The target is an AcrR family transcriptional regulator from Sphingomonadaceae.

Target sequence: MTKTAAAISRREERTMRRQAQIIDAARTCVLDEGFHAATISRIAAAAAMSKGHIYKYYENKDAIMIALIERHMHEFNSLISQVDQSKGRNVDSLVDSFVKKLPAILESDRTSLWLEVQAEAARNPRVKEMAVKSANCFRDTIRKVIEPVLVGATKEELDFRVEMLLVSMHGLGLHATVHTGVGALAIAVEFAFRAVLSTTPQSVVARNDKAA

Starting minibinder sequence: MTAEEFKERFKEVAREAFPDDPLAEKMIRFVEYLFEEFGPDNPELVYLWVSFLLSYLEFKKALNRRRRKK

In silico complex, binder last:
Amino acid sequence: MTKTAAAISRREERTMRRQAQIIDAARTCVLDEGFHAATISRIAAAAAMSKGHIYKYYENKDAIMIALIERHMHEFNSLISQVDQSKGRNVDSLVDSFVKKLPAILESDRTSLWLEVQAEAARNPRVKEMAVKSANCFRDTIRKVIEPVLVGATKEELDFRVEMLLVSMHGLGLHATVHTGVGALAIAVEFAFRAVLSTTPQSVVARNDKAA
Amino acid sequence: MTAEEFKERFKEVAREAFPDDPLAEKMIRFVEYLFEEFGPDNPELVYLWVSFLLSYLEFKKALNRRRRKK
């Protein structure tokens, strides 16, 4: 081990800490006042850095916002991936795992941040591109988690259930922003997720009409 | 609001939230299934769950209106 290798490692760690500091500041600004009000000047002030110091790490505000969205994407995927697939070989076990994760998934700042991202994506092509990438990553993660309990499902049937879970989680997140906790919603969430995962794919997607 | 009025509201909003997307029709069929299968025994839970879906659809619908202003 050389001092040069150790110095490079320390520089990399410092860079990561500075980037995280800037992203944390940006997150705070976005949550407090939305994307438009989160200027480089406001982010720099919140990070206790000069604007010039910010520019050493990020080209512009959009680059900072993209990094914030990427971190949010990774955090969410980590939470969903922690649903215990080794024990979740059946619907009951998988649903219990989802319900256990609800407080983390529905954390109010996480939910509010994602809503701000979607609102900005409607009018910012760079944010839209990243939001679409994030949504596809969420879909892939959810798909991997639920596929083992949906034996025999076609890709279309599996994708529909992924979409229903994703849309339900968004809607639940909106409801959670007006509640003091998730305990009162736990029964409804368990019912909803169990219904989505227990229904035969064809009876939900195509409404399996009886052949005469 | 009756179950039929609620389902009609859901159809309207889903089609506006996801125009020209087969997801809207799939969601509508899913909501019809929820009311048919679980509505008799668990009407309050079905209403609550469909309200989760509707909340998100209203949000998407509002985002679509912002795009039209450009």
């Amino acid at each position: 081990m050389t001092k040069t290798a150790a110095a490079i490692s320390r520089r990399e760690e410092r860079t990561m800490r500075r980037q995280a500091q800037i992203i944390d500041a940006a997150r705070t600004c976005v949550l407090d006042e939305g994307f438009h009000a989160a200027t480089i000047s406001r982010i720099a002030a919140a990070a206790a850095m000069s604007k010039g110091h910010i520019y050493k790490y990020y080209e512009n505000k959009d680059a900072i916002m993209i990094a914030l969205i990427e971190r949010h994407m990774h955090e969410f995927n980590s939470l969903i991936s922690q649903v215990d697939q080794s024990k979740g070989r059946n619907v009951d076990s998988l649903v219990d795992s989802f319900v256990k994760k609800l407080p983390a998934i529905l954390e109010s700042d996480r939910t509010s941040l994602w809503l701000e991202v979607q609102a900005e994506a409607a009018r910012n092509p760079r944010v839209k591109e990243m939001a679409v990438k994030s949504a596809n990553c969420f879909r892939d993660t959810i798909r991997k988690v639920i596929e083992p309990v949906l034996v025999g499902a076609t890709k279309e049937e599996l994708d529909f259930r992924v979409e229903m879970l994703l849309v339900s989680m968004h809607g639940l997140g909106l409801h959670a922003t007006v509640h003091t906790g998730v305990g009162a919603l736990a029964i409804a969430v368990e019912f909803a997720f169990r219904a989505v995962l227990s229904t035969t794919p064809q009876s939900v997607v195509a409404r399996n009409d009886k052949a005469a | 609001m009756t179950a039929e009025e609620f389902k009609e509201r859901f159809k309207e909003v889903a089609r506006e939230a996801f125009p020209d997307d087969p997801l809207a029709e799939k969601m509508i069929r899913f909501v019809e299934y929820l009311f048919e299968e679980f509505g008799p025994d668990n009407p309050e839970l079905v209403y609550l769950w469909v309200s989760f879906l509707l909340s998100y659809l209203e949000f998407k619908k509002a985002l679509n209106r912002r795009r039209r202003k450009k």

Every structure and binding outcome here is a computed prediction, not a measurement.

## Round 1

Q: Binder Lys26, in helix 2, touches target Phe160, and binder Leu63, in helix 3, touches target Gln118 and Ala119. Should I prioritize p.Lys26Gly with p.Leu63Tyr?

A: No, predicted binding falls sharply. The variant cannot be placed reliably on the target. Glycine may loosen its helix, or tyrosine may be too bulky, but the effects cannot be separated.

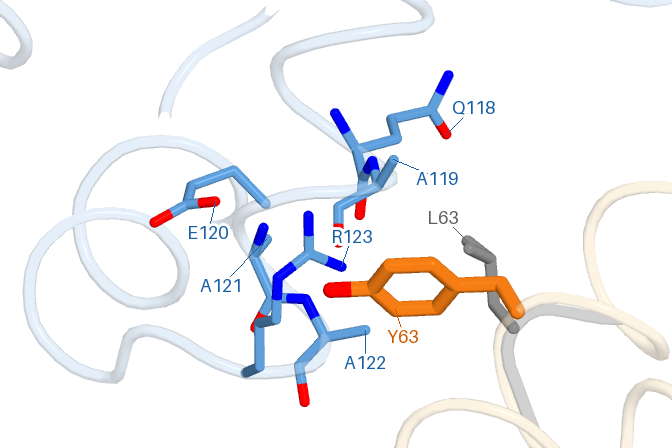
p.Leu63Tyr overlaid on the earlier pose near target Gln118 and Ala119, with the old side chain gray, the new orange and the target blue. These views use one predicted model apiece and draw its polar contacts as dashes; some don't hold up in repeat predictions, and the text doesn't count them.

## Round 2

Q: Binder Leu45, in helix 3, rests on target Ala188 and Phe191. How does p.Leu45Glu affect predicted affinity?

A: It has no discernible effect, so the baseline stays. Glutamate loses Ala188 but keeps Phe191, perhaps through the nonpolar stem of its side chain.

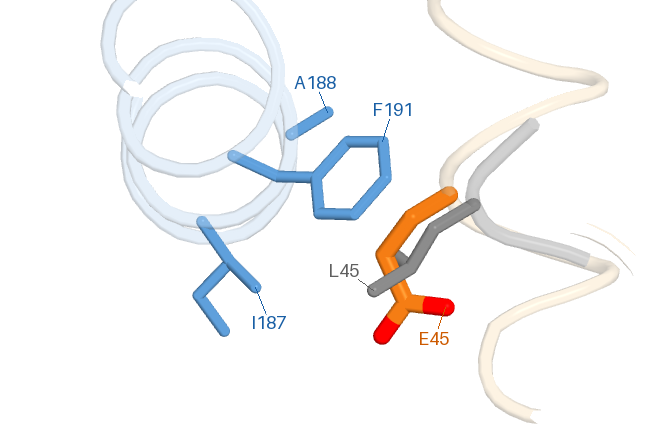
p.Leu45Glu beside target Ile187, Ala188 and Phe191.

## Round 3

Q: Binder Lys60, in helix 3, has no lasting target contact. True or false: p.Lys60Arg strengthens predicted binding.

A: False; it is essentially unchanged. Arginine keeps the charge and likewise finds no partner. Binder Arg67 gains contact with target Ala122, without evident benefit.

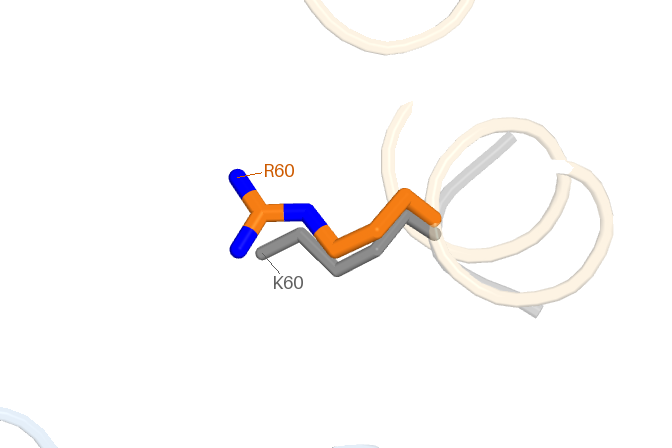
p.Lys60Arg, with no target residue close enough to draw.

## Round 4

Q: In binder helix 2, Tyr33 touches target Thr199 and Glu36 grazes target Arg207. Following p.Tyr33Asp and p.Glu36Asp, how does the binder compare with the baseline?

A: It is predicted to bind better and becomes the baseline. Neither aspartate holds a steady target contact, so the contacts do not explain the gain, and neither mutation can be credited alone.

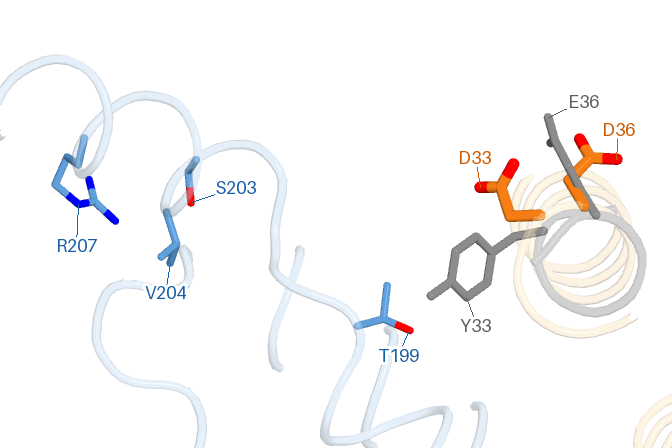
p.Tyr33Asp and p.Glu36Asp near target Thr199 and Arg207.

## Round 5

Q: Binder Leu53, in helix 3, lies against target Met164, Val167 and Ser168. Should I prioritize p.Leu53Met?

A: Yes, predicted binding rises, and the mutation is carried forward. Methionine keeps Met164 and Val167 while releasing Ser168. Its flexible, unbranched chain may fit this hydrophobic patch more comfortably.

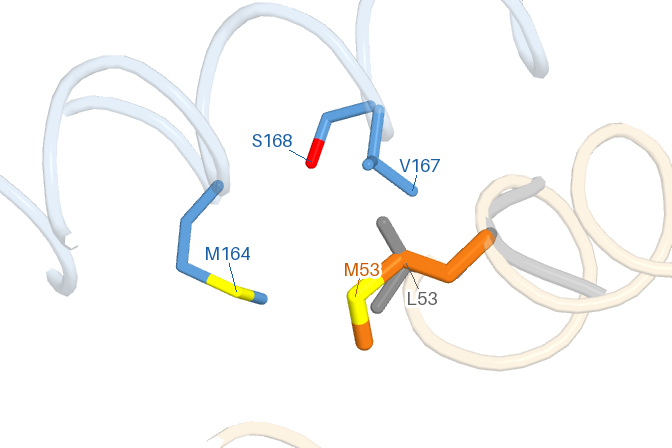
p.Leu53Met beside target Met164, Val167 and Ser168.

## Round 6

Q: Binder Lys70, the last residue, has no stable target contact in the baseline. Evaluate the effect of p.Lys70Gln.

A: Predicted affinity shows no discernible change. Glutamine reaches target Arg123, but a contact from a presumably mobile chain end may be worth little.

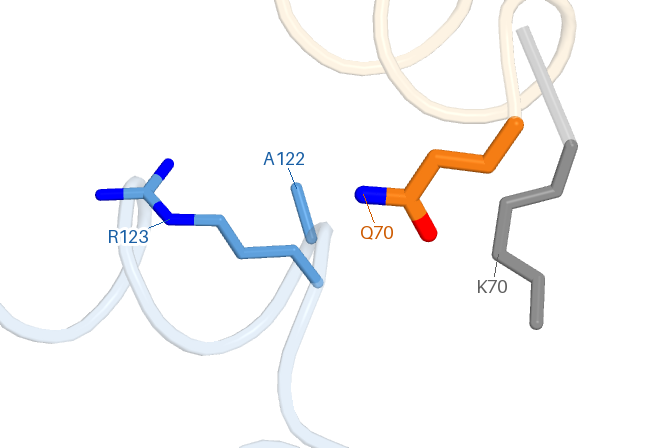
p.Lys70Gln near target Ala122 and Arg123.

## Round 7

Q: Binder Glu37, in helix 2, brushes target Arg207. Binder Trp49, in helix 3, hydrogen-bonds to target Ser168 and contacts Phe191, Ala192, Ala195 and Val196. True or false: p.Glu37Gly with p.Trp49Met strengthens binding.

A: False; predicted binding gets weaker. Gly37 has no steady contact, and Met49 loses Val196 and the hydrogen bond. Removing tryptophan's broad ring and NH donor is a plausible cause, though glycine may also destabilize helix 2.

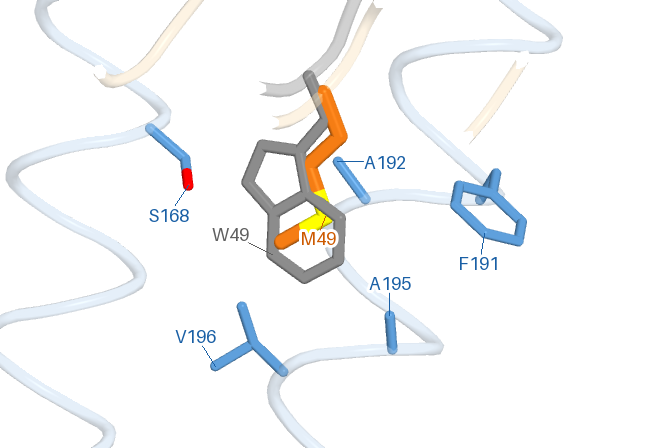
p.Trp49Met among target Ser168, Phe191, Ala192, Ala195 and Val196.

## Round 8

Q: Binder Phe30, in helix 2, sits against target Phe160, Met164 and Val196. How does the binder compare with the baseline after p.Phe30Tyr?

A: It is predicted to bind better and takes over as the baseline. Tyrosine keeps Phe160 and Met164, trading Val196 for Thr200 and Pro201. The ring probably preserves hydrophobic packing while its polar tip suits the neighboring target loop.

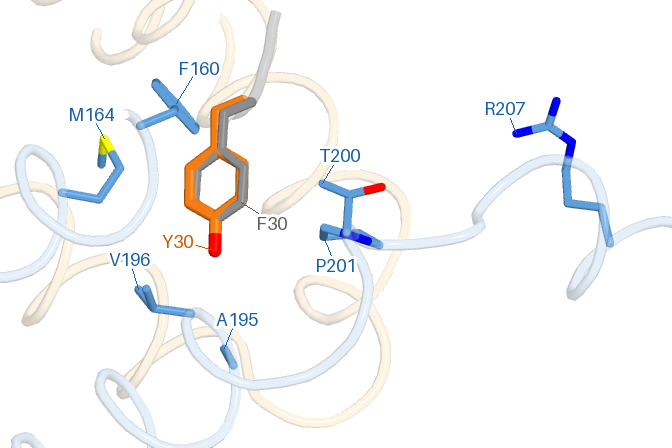
p.Phe30Tyr among target Phe160, Met164, Val196, Thr200 and Pro201.

## Round 9

Q: In binder helix 3, Met53 contacts target Met164 and Val167, while Arg67 lies near the like-charged target Lys128. Should I prioritize p.Met53Asn with p.Arg67Asn?

A: No, predicted binding drops steeply. Asn53 keeps Val167 and hydrogen-bonds to target Ser168 but loses Met164; Asn67 bonds to the backbone of target Ala122. Binder Trp49 shifts from target Phe191 and Ala195 toward Met164. The new bonds apparently cannot repay the disturbed hydrophobic packing, though neither mutation is tested alone.

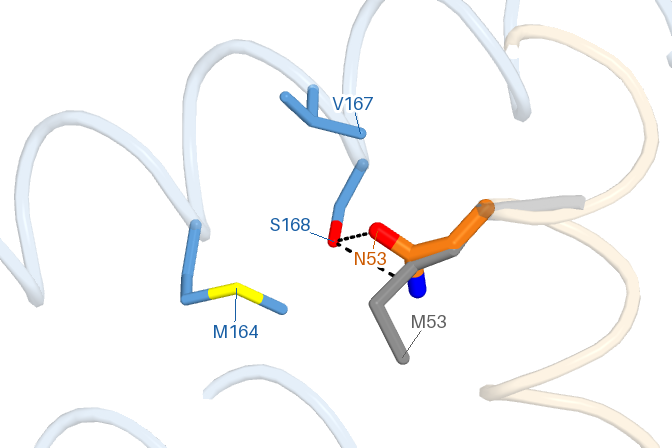
p.Met53Asn beside target Met164, Val167 and Ser168.

## Round 10

Q: In binder helix 2, Met27 touches target Met164, and Tyr30 touches target Phe160, Met164, Thr200 and Pro201. Evaluate p.Met27Ser with p.Tyr30Phe.

A: Predicted affinity decreases greatly. Phe30 returns from the target loop to Val196, Ser27 hardly reaches Met164, and binder Met53 loses Met164 too. Undoing round 8 probably costs something, and uncovering Met164 may add to it.

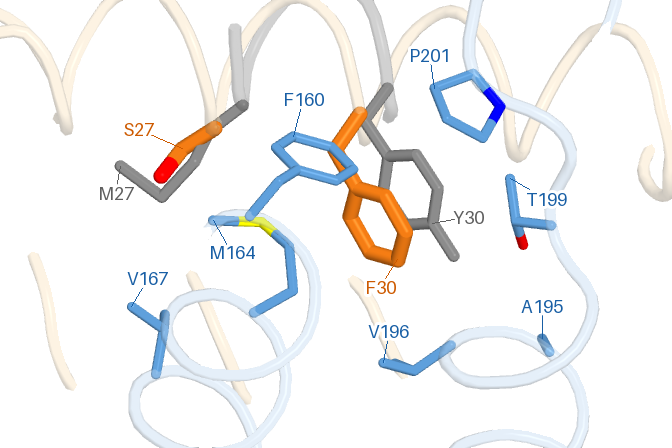
p.Met27Ser and p.Tyr30Phe near target Phe160, Met164 and Val196.

## Round 11

Q: Binder Val46, early in helix 3, leans on target Phe191. True or false: p.Val46Ala strengthens binding.

A: False; predicted binding is much weaker. Alanine only skims Phe191, and binder Phe38 loses target Ala195. Valine's branched side chain likely fills space that supports the surrounding packing.

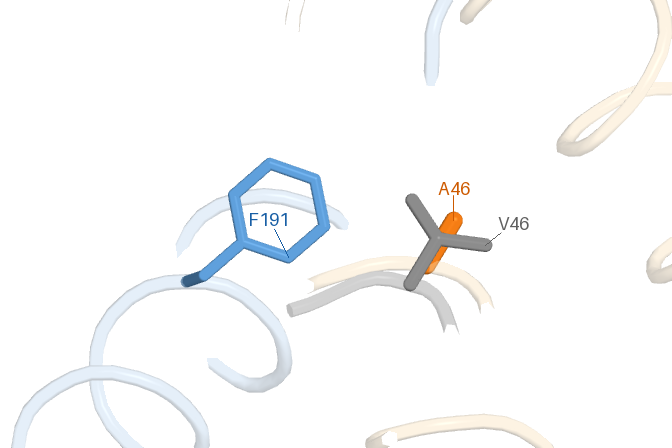
p.Val46Ala beside target Phe191.

## Round 12

Q: Binder Leu45 now touches target Ile187, Ala188 and Phe191. Following p.Leu45Glu, how does the binder compare with this baseline?

A: It is predicted to bind comparably. Glutamate again retains only Phe191, suggesting that leucine's other contacts are dispensable.

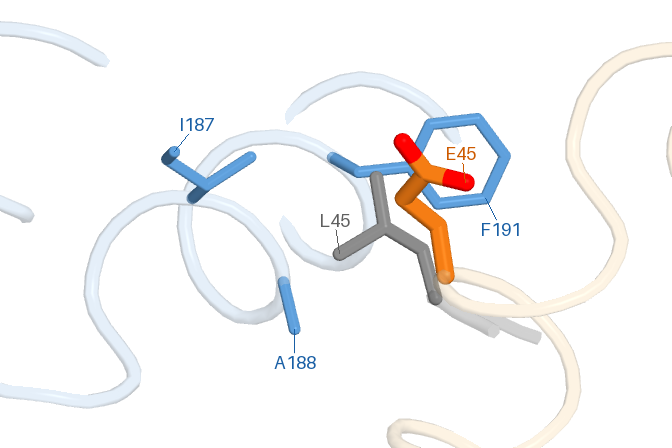
p.Leu45Glu near target Ile187, Ala188 and Phe191.

## Round 13

Q: Binder Lys11, in helix 1, has no regular target contact, and binder Leu45 still meets target Ile187, Ala188 and Phe191. Should I prioritize p.Lys11Arg with p.Leu45Glu?

A: There is no particular reason to; predicted binding is about the same. Arg11 finds no partner and Glu45 keeps just Phe191. Binder Phe38 loses target Ala195 here too, so that loss alone is unlikely to explain round 11.

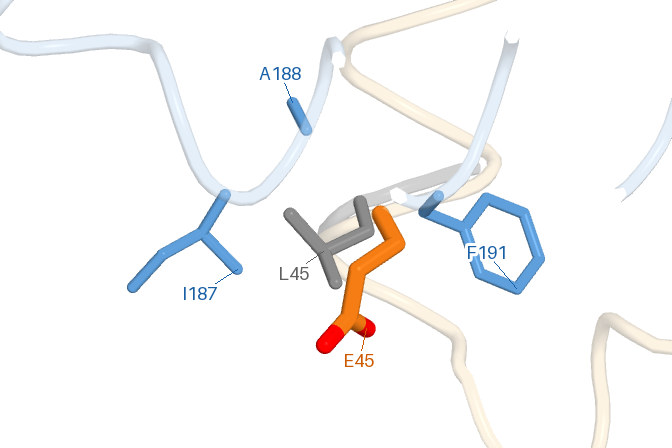
p.Leu45Glu with target Ile187, Ala188 and Phe191.

## Round 14

Q: Binder Ser51, in helix 3, makes only glancing contact with target His175. Evaluate the effect of p.Ser51Asp.

A: No effect on predicted affinity is discernible. Aspartate hydrogen-bonds to His175, but the cost of stripping water from its charge may cancel the benefit.

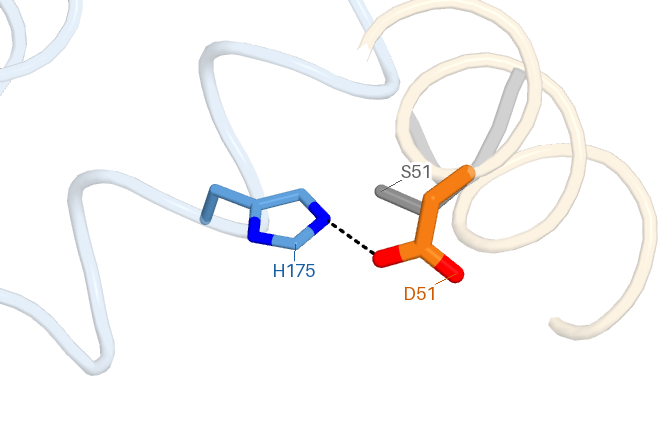
p.Ser51Asp beside target His175.

## Round 15

Q: Binder Lys26 forms a salt bridge with target Glu156 and touches Phe160, while binder Tyr30 spans target Phe160, Met164, Thr200 and Pro201. True or false: p.Lys26Tyr with p.Tyr30Thr strengthens binding.

A: False; predicted binding weakens dramatically. Tyr26 contacts Phe160 and Met164 but cannot form the salt bridge, and Thr30 keeps only Met164. A ring at 26 apparently cannot make up for these losses, whose separate costs are unknown.

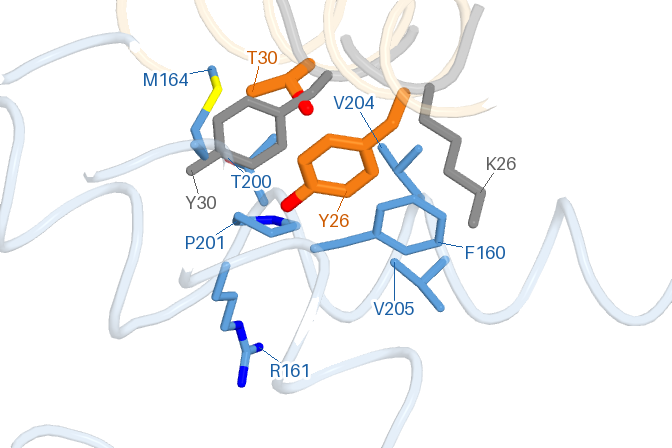
p.Lys26Tyr and p.Tyr30Thr near target Phe160, Met164, Thr200 and Pro201.

## Round 16

Q: Binder Val46 contacts target Phe191. How does the binder compare with the baseline following p.Val46Pro?

A: It is predicted to bind far worse. Proline still touches Phe191, but binder Phe38, Asn42 and Leu45 lose target Ala195, Phe191 and Ala188, respectively. Its rigid ring may distort the start of helix 3. Like the alanine result, this suggests that valine's shape supports its neighbors.

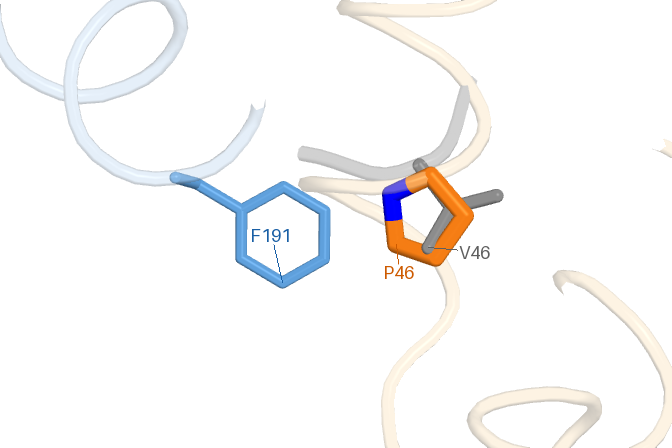
p.Val46Pro beside target Phe191.

## Round 17

Q: Binder Phe52, in helix 3, nestles against target Gly171, Leu172, His175, Leu185 and Ala188. Should I prioritize p.Phe52Val?

A: No, predicted binding falls. Valine keeps Gly171 and Leu172 and picks up Ser168, but loses the rest. It is probably too short to fill the space over the target's glycine.

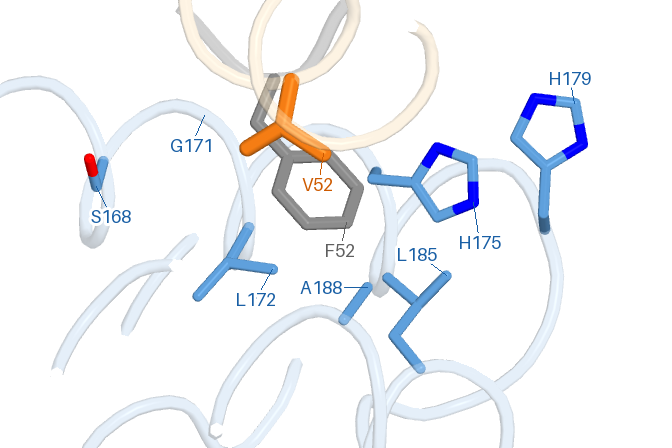
p.Phe52Val among target Ser168, Gly171, Leu172, His175, Leu185 and Ala188.

## What the target favors

The best design is the round 8 baseline, carrying p.Phe30Tyr, p.Tyr33Asp, p.Glu36Asp and p.Leu53Met. It has a confidently modelled interface and is predicted to bind far better than the starting binder.

Final sequence: MTAEEFKERFKEVAREAFPDDPLAEKMIRYVEDLFDEFGPDNPELVYLWVSFMLSYLEFKKALNRRRRKK

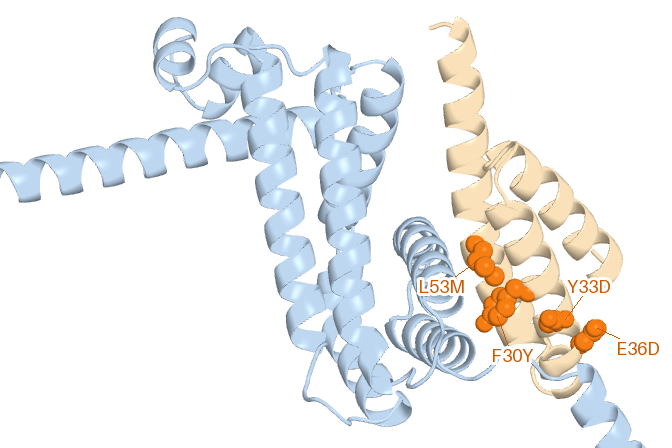
The final complex, with the target pale blue, the binder pale orange and the changed side chains as orange spheres.

The predictions favor close hydrophobic packing from binder helices 2 and 3. Around target Phe160 and Met164, they prefer tyrosine at binder position 30 and methionine at 53. Further along, they favor valine at 46 against target Phe191 and a large aromatic at 52 over target Gly171. Evidence from paired mutations also supports keeping binder Trp49, Met27, Leu63 and Lys26, the last beside target Glu156, along with the aspartates at 33 and 36.

Binder positions 11, 45, 51, 60 and 70 tolerate the substitutions tried without predicted gain. The predictions argue against shrinking the central side chains, putting proline at 46, or giving up hydrophobic packing for new hydrogen bonds.